# Fitting a helical minibinder to a DUF1801 protein

How does a small protein grip a surface that mixes charge, grease and exposed backbone? This site, on a DUF1801 domain-containing protein from Alphaproteobacteria, is made largely of strands and loops, with arginines scattered among smaller residues. Every charged or polar group that a binder buries there gives up water and needs something in return.

Target sequence: MTDPASAGDALAAFLAARVRPEHRAIVLRIVADFAAVAPDVTLRMRGGTEKYIPVPVFRLTRDIAAISPSRSAVTLSFTAGASFDDPFHRLGGAGKMSRTIRITRIEDYPTAAVAHYMRQAVAADRAR

Starting binder, 63 residues: EEFFEEVVDLVFLAFPGRSRRFLRELRRKLRRFYRRYRRRRGRPGEELEDEMYDIAEDFARER

Folding the sequences together gives this model.
Amino acid sequence: MTDPASAGDALAAFLAARVRPEHRAIVLRIVADFAAVAPDVTLRMRGGTEKYIPVPVFRLTRDIAAISPSRSAVTLSFTAGASFDDPFHRLGGAGKMSRTIRITRIEDYPTAAVAHYMRQAVAADRAR
Amino acid sequence: EEFFEEVVDLVFLAFPGRSRRFLRELRRKLRRFYRRYRRRRGRPGEELEDEMYDIAEDFARER
């Protein structure tokens, strides 16, 4: 299990270094909502080099989701998203197994859809 | 298999803006590693994921 204090420091560094100020609230909201849906979820910083940011990855028994910031949006990717029921029609992406939801502004954060997808990510991990 | 594909999709998120050629070559390298791993151990898990990330980091550093 990742030390919460160490994970918090790494997340803060990620926000400061790689996330535009207007997108930081989106990232923080995702982290808070995941913690509410899955209290046991851990967050790790994975990937990256000196030139490429490591990204926050959410893990239960395996990695289930990741945050990818860009100039125009924050993307939340679900590793098993191809298996999800999508009643909100907000999942996109071209991955073989993964699907994504793209959030451009905190005001447009689709709380119900994100929570639903997070619950499905948890269910997919438990079904292993 | 589904586990390999899930990990590859995550790894690719860590390298935005890379060419299709870069990603195709990285995928081949990860698949070769995965096949060797399966023959020796047979169990996907955190160690496999961590090694795939390490391979991708080294690959990206070389380019």

All structures here are computer models of target and binder together, and all binding outcomes are predictions drawn from them, not measurements.

The binder meets the target mainly through helices 1 and 3. Each mutant is compared with the parent sequence, meaning the best design so far.

## E6M

What happens when a helix 1 glutamate becomes methionine?

Result: E6M is predicted to leave stability about the same, and the parent stays. Binder Glu6 forms a salt bridge with target Arg62 and rests against Thr79 and Met97. Met6 gives up the bridge, keeps the other contacts and reaches Ala80, so nonpolar contact may offset the lost charge pair.

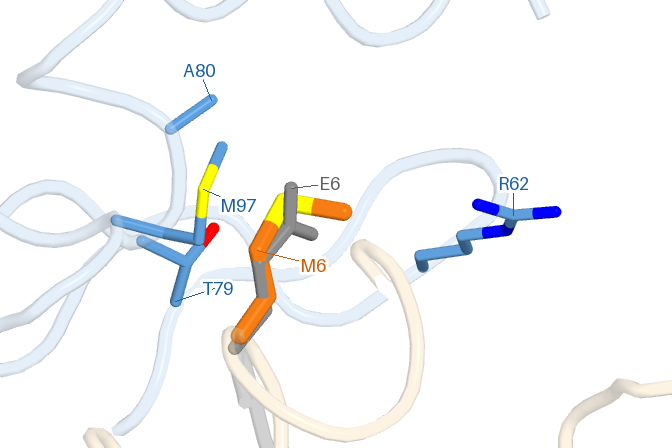
E6M near target Arg62, Thr79, Ala80 and Met97, with the old side chain gray, the new one orange and target residues blue. Throughout, dashed lines are the polar contacts of just the one model drawn; a bond that most other predictions lack is treated as absent in the text.

## E2D

Does a shorter acid near the start of helix 1 matter?

Result: The models predict no real change for E2D, and it is set aside. Either acid leans on target Met97, so this contact seems not to need the extra length.

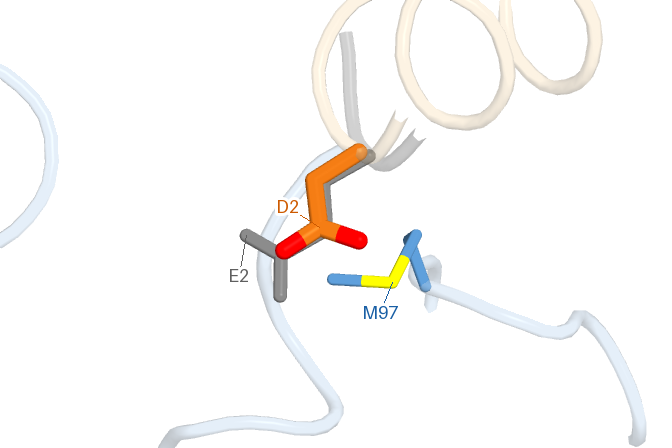
E2D beside target Met97.

## E49Q/Y53W

What do an amide and a larger ring do on helix 3?

Result: E49Q/Y53W is predicted to stabilize the complex greatly and becomes the parent sequence. Binder Glu49 pairs with target Arg59 but sits near Asp63, a like charge. Neutral Gln49 instead contacts Arg62 and Asp63, hydrogen bonding to the latter's backbone. Where Tyr53 lies only against target Arg46, Trp53 also covers Gly47 and Val57 and hydrogen bonds to Asp63.

Elsewhere, binder Asp50 picks up target Arg59, Ala14 bonds backbone to backbone with Gly48, and Pro16 meets Tyr52, while Leu13 loses Ser77 and Glu46 loses a contact with Arg59. Less repulsion and a fuller fit are both plausible causes, and their shares cannot be separated.

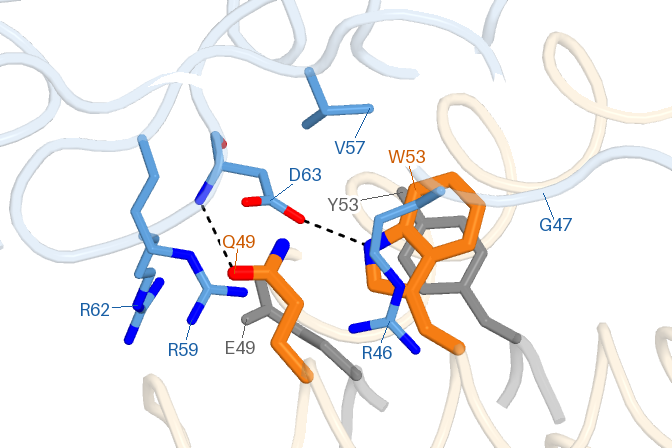
E49Q/Y53W among target Arg46, Gly47, Val57, Arg59, Arg62 and Asp63.

## D9E/V11I

What comes of adding a carbon to each of two helix 1 side chains?

Result: Predicted stability rises with D9E/V11I, and both swaps carry forward. Like Asp9, binder Glu9 hydrogen bonds to the backbone of target Lys96, Met97 and Ser98, and to the Ser98 side chain. Its packing shifts from Ser98 to Gly95, Lys96 and Met97, suggesting a snugger fit along this loop. Position 11 has no lasting target contact either way, though an effect within the binder remains possible. Binder Glu46 regains its contact with Arg59, and Ala14 loses its bond to Gly48.

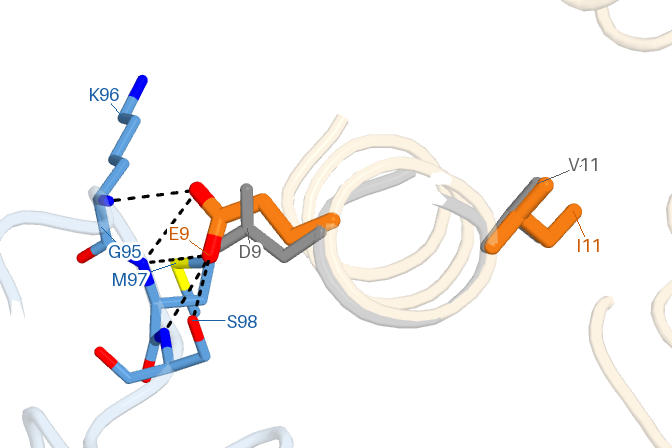
D9E/V11I, with target Gly95, Lys96, Met97 and Ser98.

## E6M

How does methionine at position 6 fare in the updated parent?

Result: Again E6M is predicted to be roughly neutral, and it is not kept. Binder Glu6 now bridges to target Arg128 as well as Arg62. Met6 trades those charge pairs for packing across Thr79, Ala80, Met97 and Arg128, apparently an even exchange.

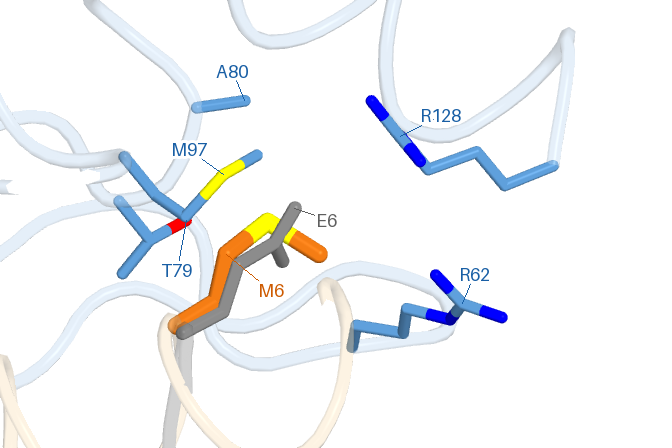
E6M among target Arg62, Thr79, Ala80, Met97 and Arg128.

## D50L

Can leucine stand in for an aspartate on helix 3?

Result: D50L is predicted to destabilize the complex severely and is rejected. Binder Asp50 forms salt bridges with target Arg44, Arg46 and Arg59. With Leu50, the models cannot place the binder reliably, so its new contacts are unknown. The likely problem is that leucine offers nothing to balance these clustered positive charges.

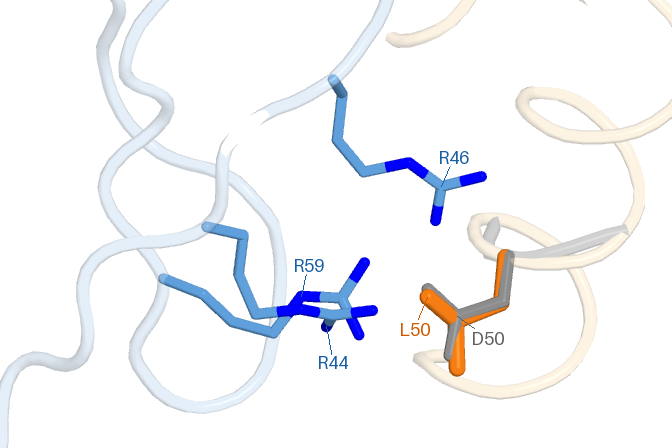
D50L laid onto the parent's pose, with target Arg44, Arg46 and Arg59.

## E46G

What if another helix 3 acid loses its side chain altogether?

Result: E46G is predicted to stabilize the complex, giving a new parent sequence. Binder Glu46 makes a salt bridge with target Arg59, whereas Gly46 hydrogen bonds to that arginine through its backbone. Removing the side chain may let the main chain settle into a more suitable position. Meanwhile, binder Glu6 gains a hydrogen bond to target Thr79 and loses its bridge to Arg62.

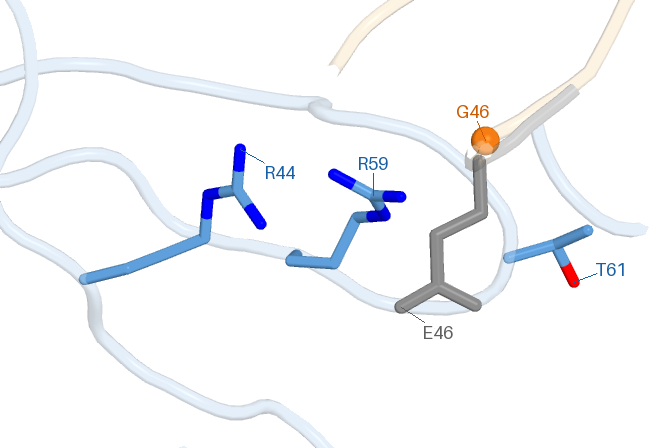
E46G near target Arg44, Arg59 and Thr61.

## E1D/R18M

How do swaps at the binder's tip and in the loop after helix 1 play out?

Result: The prediction for E1D/R18M is a more stable complex, and both swaps are kept. Neither residue at position 1 holds a target contact, and Arg18 and Met18 each only graze target Thr49, so direct contacts do not explain the gain. Elsewhere, binder Glu6 recovers target Arg62, Ala14 recovers Gly48, and Pro16 meets Tyr52. Shedding a positive charge near an arginine-rich surface might help, but neither swap is tested alone.

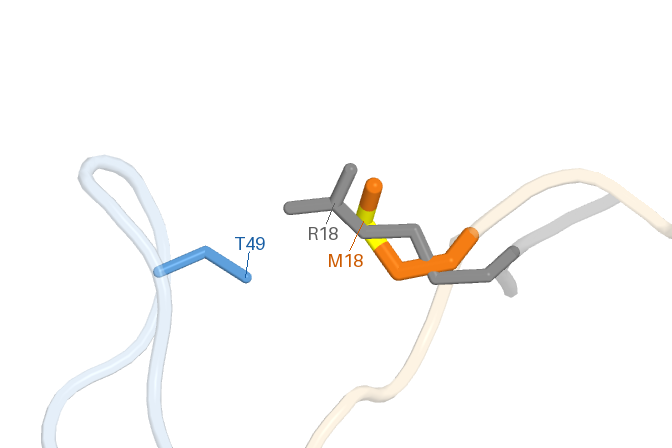
R18M beside target Thr49.

## M18D/R63Q

What about an acid in that loop and an amide at the binder's far end?

Result: M18D/R63Q makes little difference to predicted stability, so the parent stands. Binder Asp18 brushes target Thr49 just as Met18 does, and position 63 has no consistent contact in either form. A more negative overall charge is evidently not enough here.

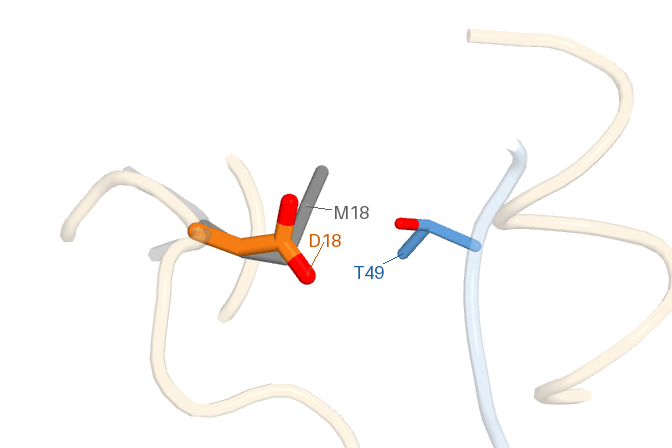
M18D beside target Thr49.

## L13V/F15Y

What follows from trimming a helix 1 leucine and adding a hydroxyl to a loop ring?

Result: L13V/F15Y is predicted to neither stabilize nor destabilize the complex appreciably and is dropped. Binder Leu13 skims target Ser68 and Ser77, while Val13 sits against Ser77. Tyr15 keeps the contacts of Phe15 with target Gly47 and Gly48, adds Thr49 and hydrogen bonds to the Gly48 backbone. However, the Ala14 bond to Gly48 and the Pro16 contact with Tyr52 disappear, perhaps cancelling any benefit.

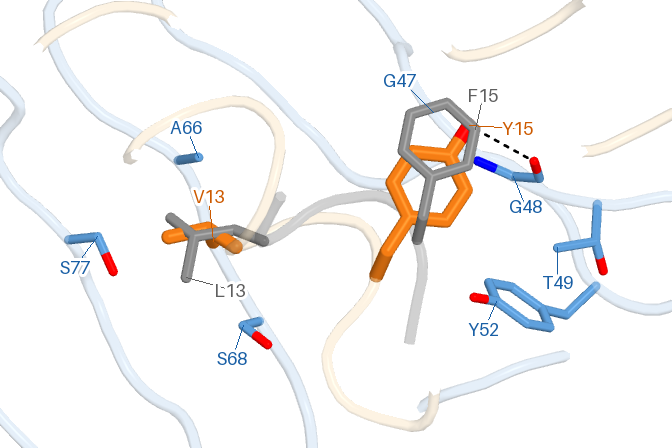
L13V/F15Y with target Gly47, Gly48, Thr49, Tyr52, Ala66, Ser68 and Ser77.

## L13Y/F15M

What if the aromatic ring sits at position 13 instead of 15?

Result: With L13Y/F15M, predicted stability holds about level and the parent remains. Binder Tyr13 goes well beyond leucine's light touch, lying across target Ala66, Ser68, Thr75 and Ser77 and bonding to the backbone of Ser68 and Thr75. Met15 gives up the ring's fit against Gly47 and Gly48, only skimming Gly48 and Thr49. One swap may be paying for the other.

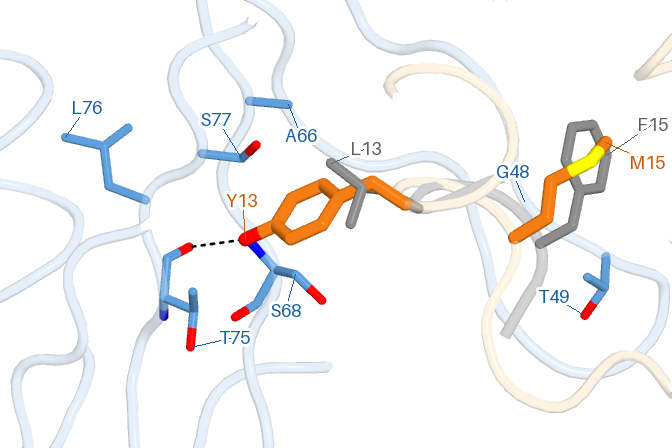
L13Y/F15M with target Gly48, Thr49, Ala66, Ser68, Thr75, Leu76 and Ser77.

## E2Y/E6F

How do aromatic rings compare with glutamates on helix 1?

Result: A large destabilization is predicted for E2Y/E6F, which is discarded. Binder Tyr2 touches target Met97, as Glu2 does. Phe6 contacts Ala80, Met97 and Arg128, but loses the salt bridges to Arg62 and Arg128 and all contact with Thr79. A new bond from the binder's Pro44 backbone to target Arg62 does not compensate. Since methionine is tolerated at position 6, ring shape is a likelier culprit than lost charge alone, though Tyr2 may contribute.

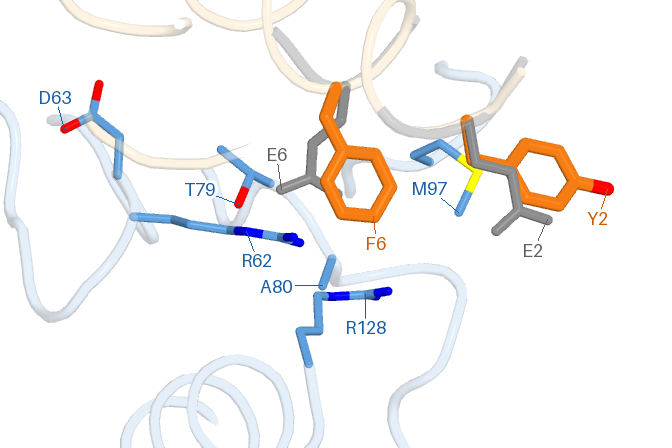
E2Y/E6F with target Arg62, Asp63, Thr79, Ala80, Met97 and Arg128.

## M18K/W53R

What do positive charges do in the loop and on helix 3?

Result: M18K/W53R is predicted to destabilize the complex sharply, and the parent is retained. Binder Arg53 forms a salt bridge with target Asp63 but abandons the tryptophan's contacts with Arg46, Gly47 and Val57. Lys18 loses even the faint touch on Thr49. On helix 1, Glu6 gains Ala80 but loses its Thr79 hydrogen bond, and Glu9 loses Met97 packing. Replacing a broad ring with a cation near arginines is probably costly, although Lys18 may share the blame.

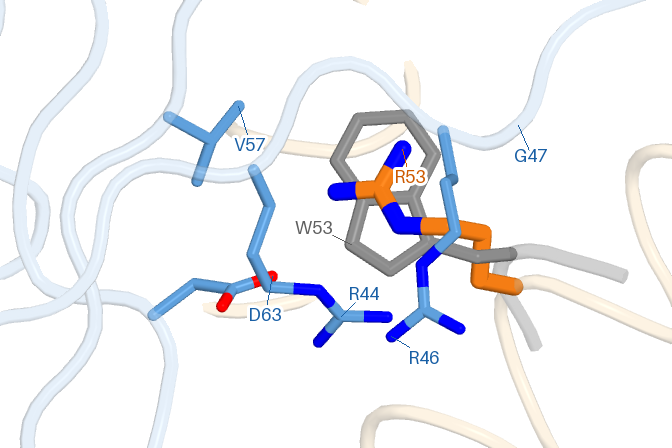
W53R among target Arg44, Arg46, Gly47, Val57 and Asp63.

## E6G/E47Q

What happens with glycine on helix 1 and an amide on helix 3?

Result: E6G/E47Q is predicted to destabilize the complex and is not adopted. Binder Gly6 loses target Arg62, Arg128 and Thr79, keeping only a trace of Met97 contact, and Glu9 also loses its Met97 packing. Position 47 grazes target Arg59 either way. Suspicion falls on glycine, which supplies neither charge nor bulk and tends to loosen helices, but the swaps are not separated.

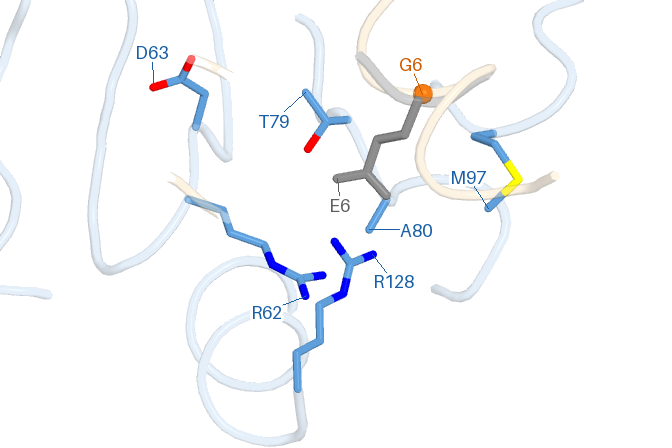
E6G with target Arg62, Asp63, Thr79, Ala80, Met97 and Arg128.

## L13T/W53K

How does threonine on helix 1 combine with lysine on helix 3?

Result: Predicted stability falls steeply for L13T/W53K, so the parent stays. Binder Thr13 skims target Ser68 and Ser77 much as leucine does. Lys53 pairs with Asp63 and touches Arg46 but leaves Gly47 and Val57, while binder Gln49 gains a hydrogen bond to target Arg59. Together with the arginine mutant, this suggests that a charge pair cannot replace the tryptophan's broad surface.

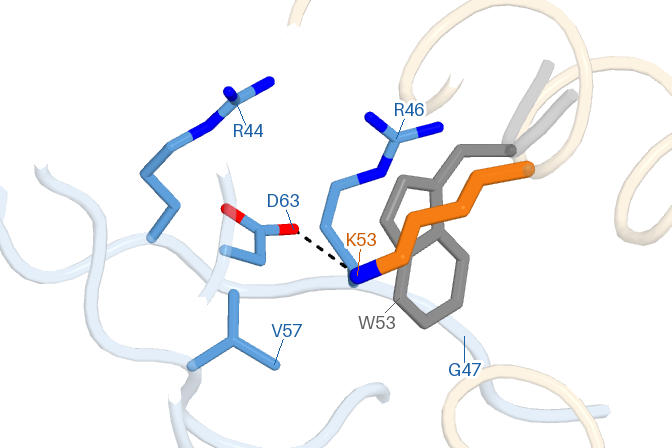
W53K among target Arg44, Arg46, Gly47, Val57 and Asp63.

## F15Y

What does the loop tyrosine do by itself?

Result: F15Y is predicted to leave stability essentially unchanged and is not kept. Binder Tyr15 retains target Gly47 and Gly48, adds Thr49 and bonds to the Gly48 backbone. Binder Ala14 again loses its own bond to Gly48, so one hydrogen bond seems simply to replace another.

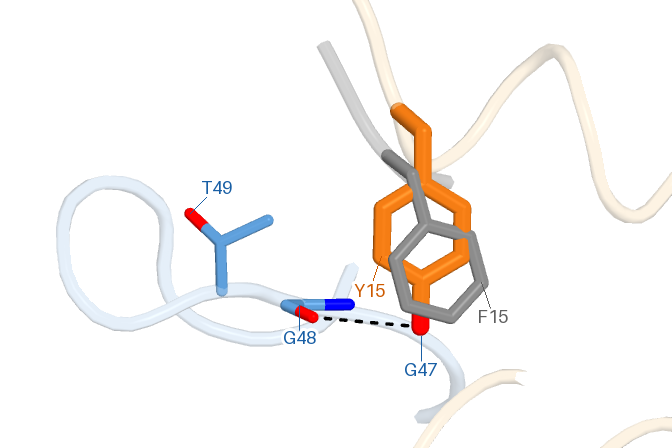
F15Y beside target Gly47, Gly48 and Thr49.

## What this target wants

The best design is the E1D/R18M mutant, carrying E1D/D9E/V11I/R18M/E46G/E49Q/Y53W in all. It is predicted to form a far more stable complex than the starting binder, with a confidently modeled interface.

Final sequence: DEFFEEVVELIFLAFPGMSRRFLRELRRKLRRFYRRYRRRRGRPGGELQDEMWDIAEDFARER

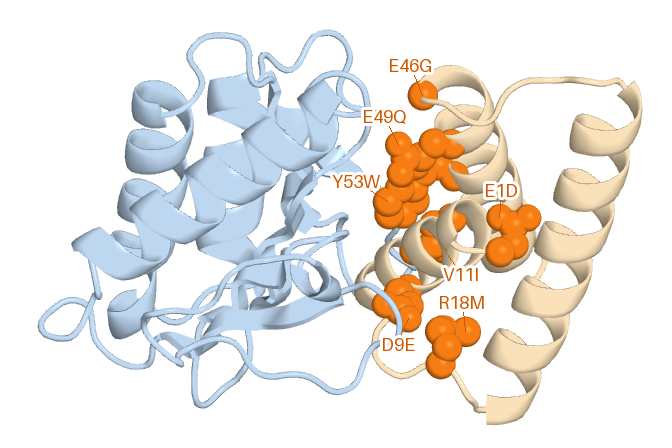
The final complex, with the target pale blue, the binder pale orange and side chains that differ from the start as orange spheres.

On binder helix 3, the predictions favor Asp50 facing target Arg44, Arg46 and Arg59, with binder Asp54 and Glu57 also pairing with Arg46. They favor a broad, hydrogen-bonding ring, Trp53, over target Gly47 and Val57, together with neutral Gln49 beside Asp63. At position 46, glycine is preferred to glutamate.

On helix 1, they favor Glu9, introduced alongside Ile11, against the target's Gly95 to Ser98 stretch. Position 6 suits a long, flexible side chain that reaches target Thr79 and Met97, either glutamate or methionine. In the following loop, phenylalanine or tyrosine at position 15 covers target Gly47 and Gly48, while positions 13 and 18 show some latitude.

The predictions argue against leucine at position 50 and, from paired swaps, against cations at 53 and phenylalanine or glycine at 6. They favor acids placed precisely among the arginines and close packing in between, rather than simply more charge or more contacts.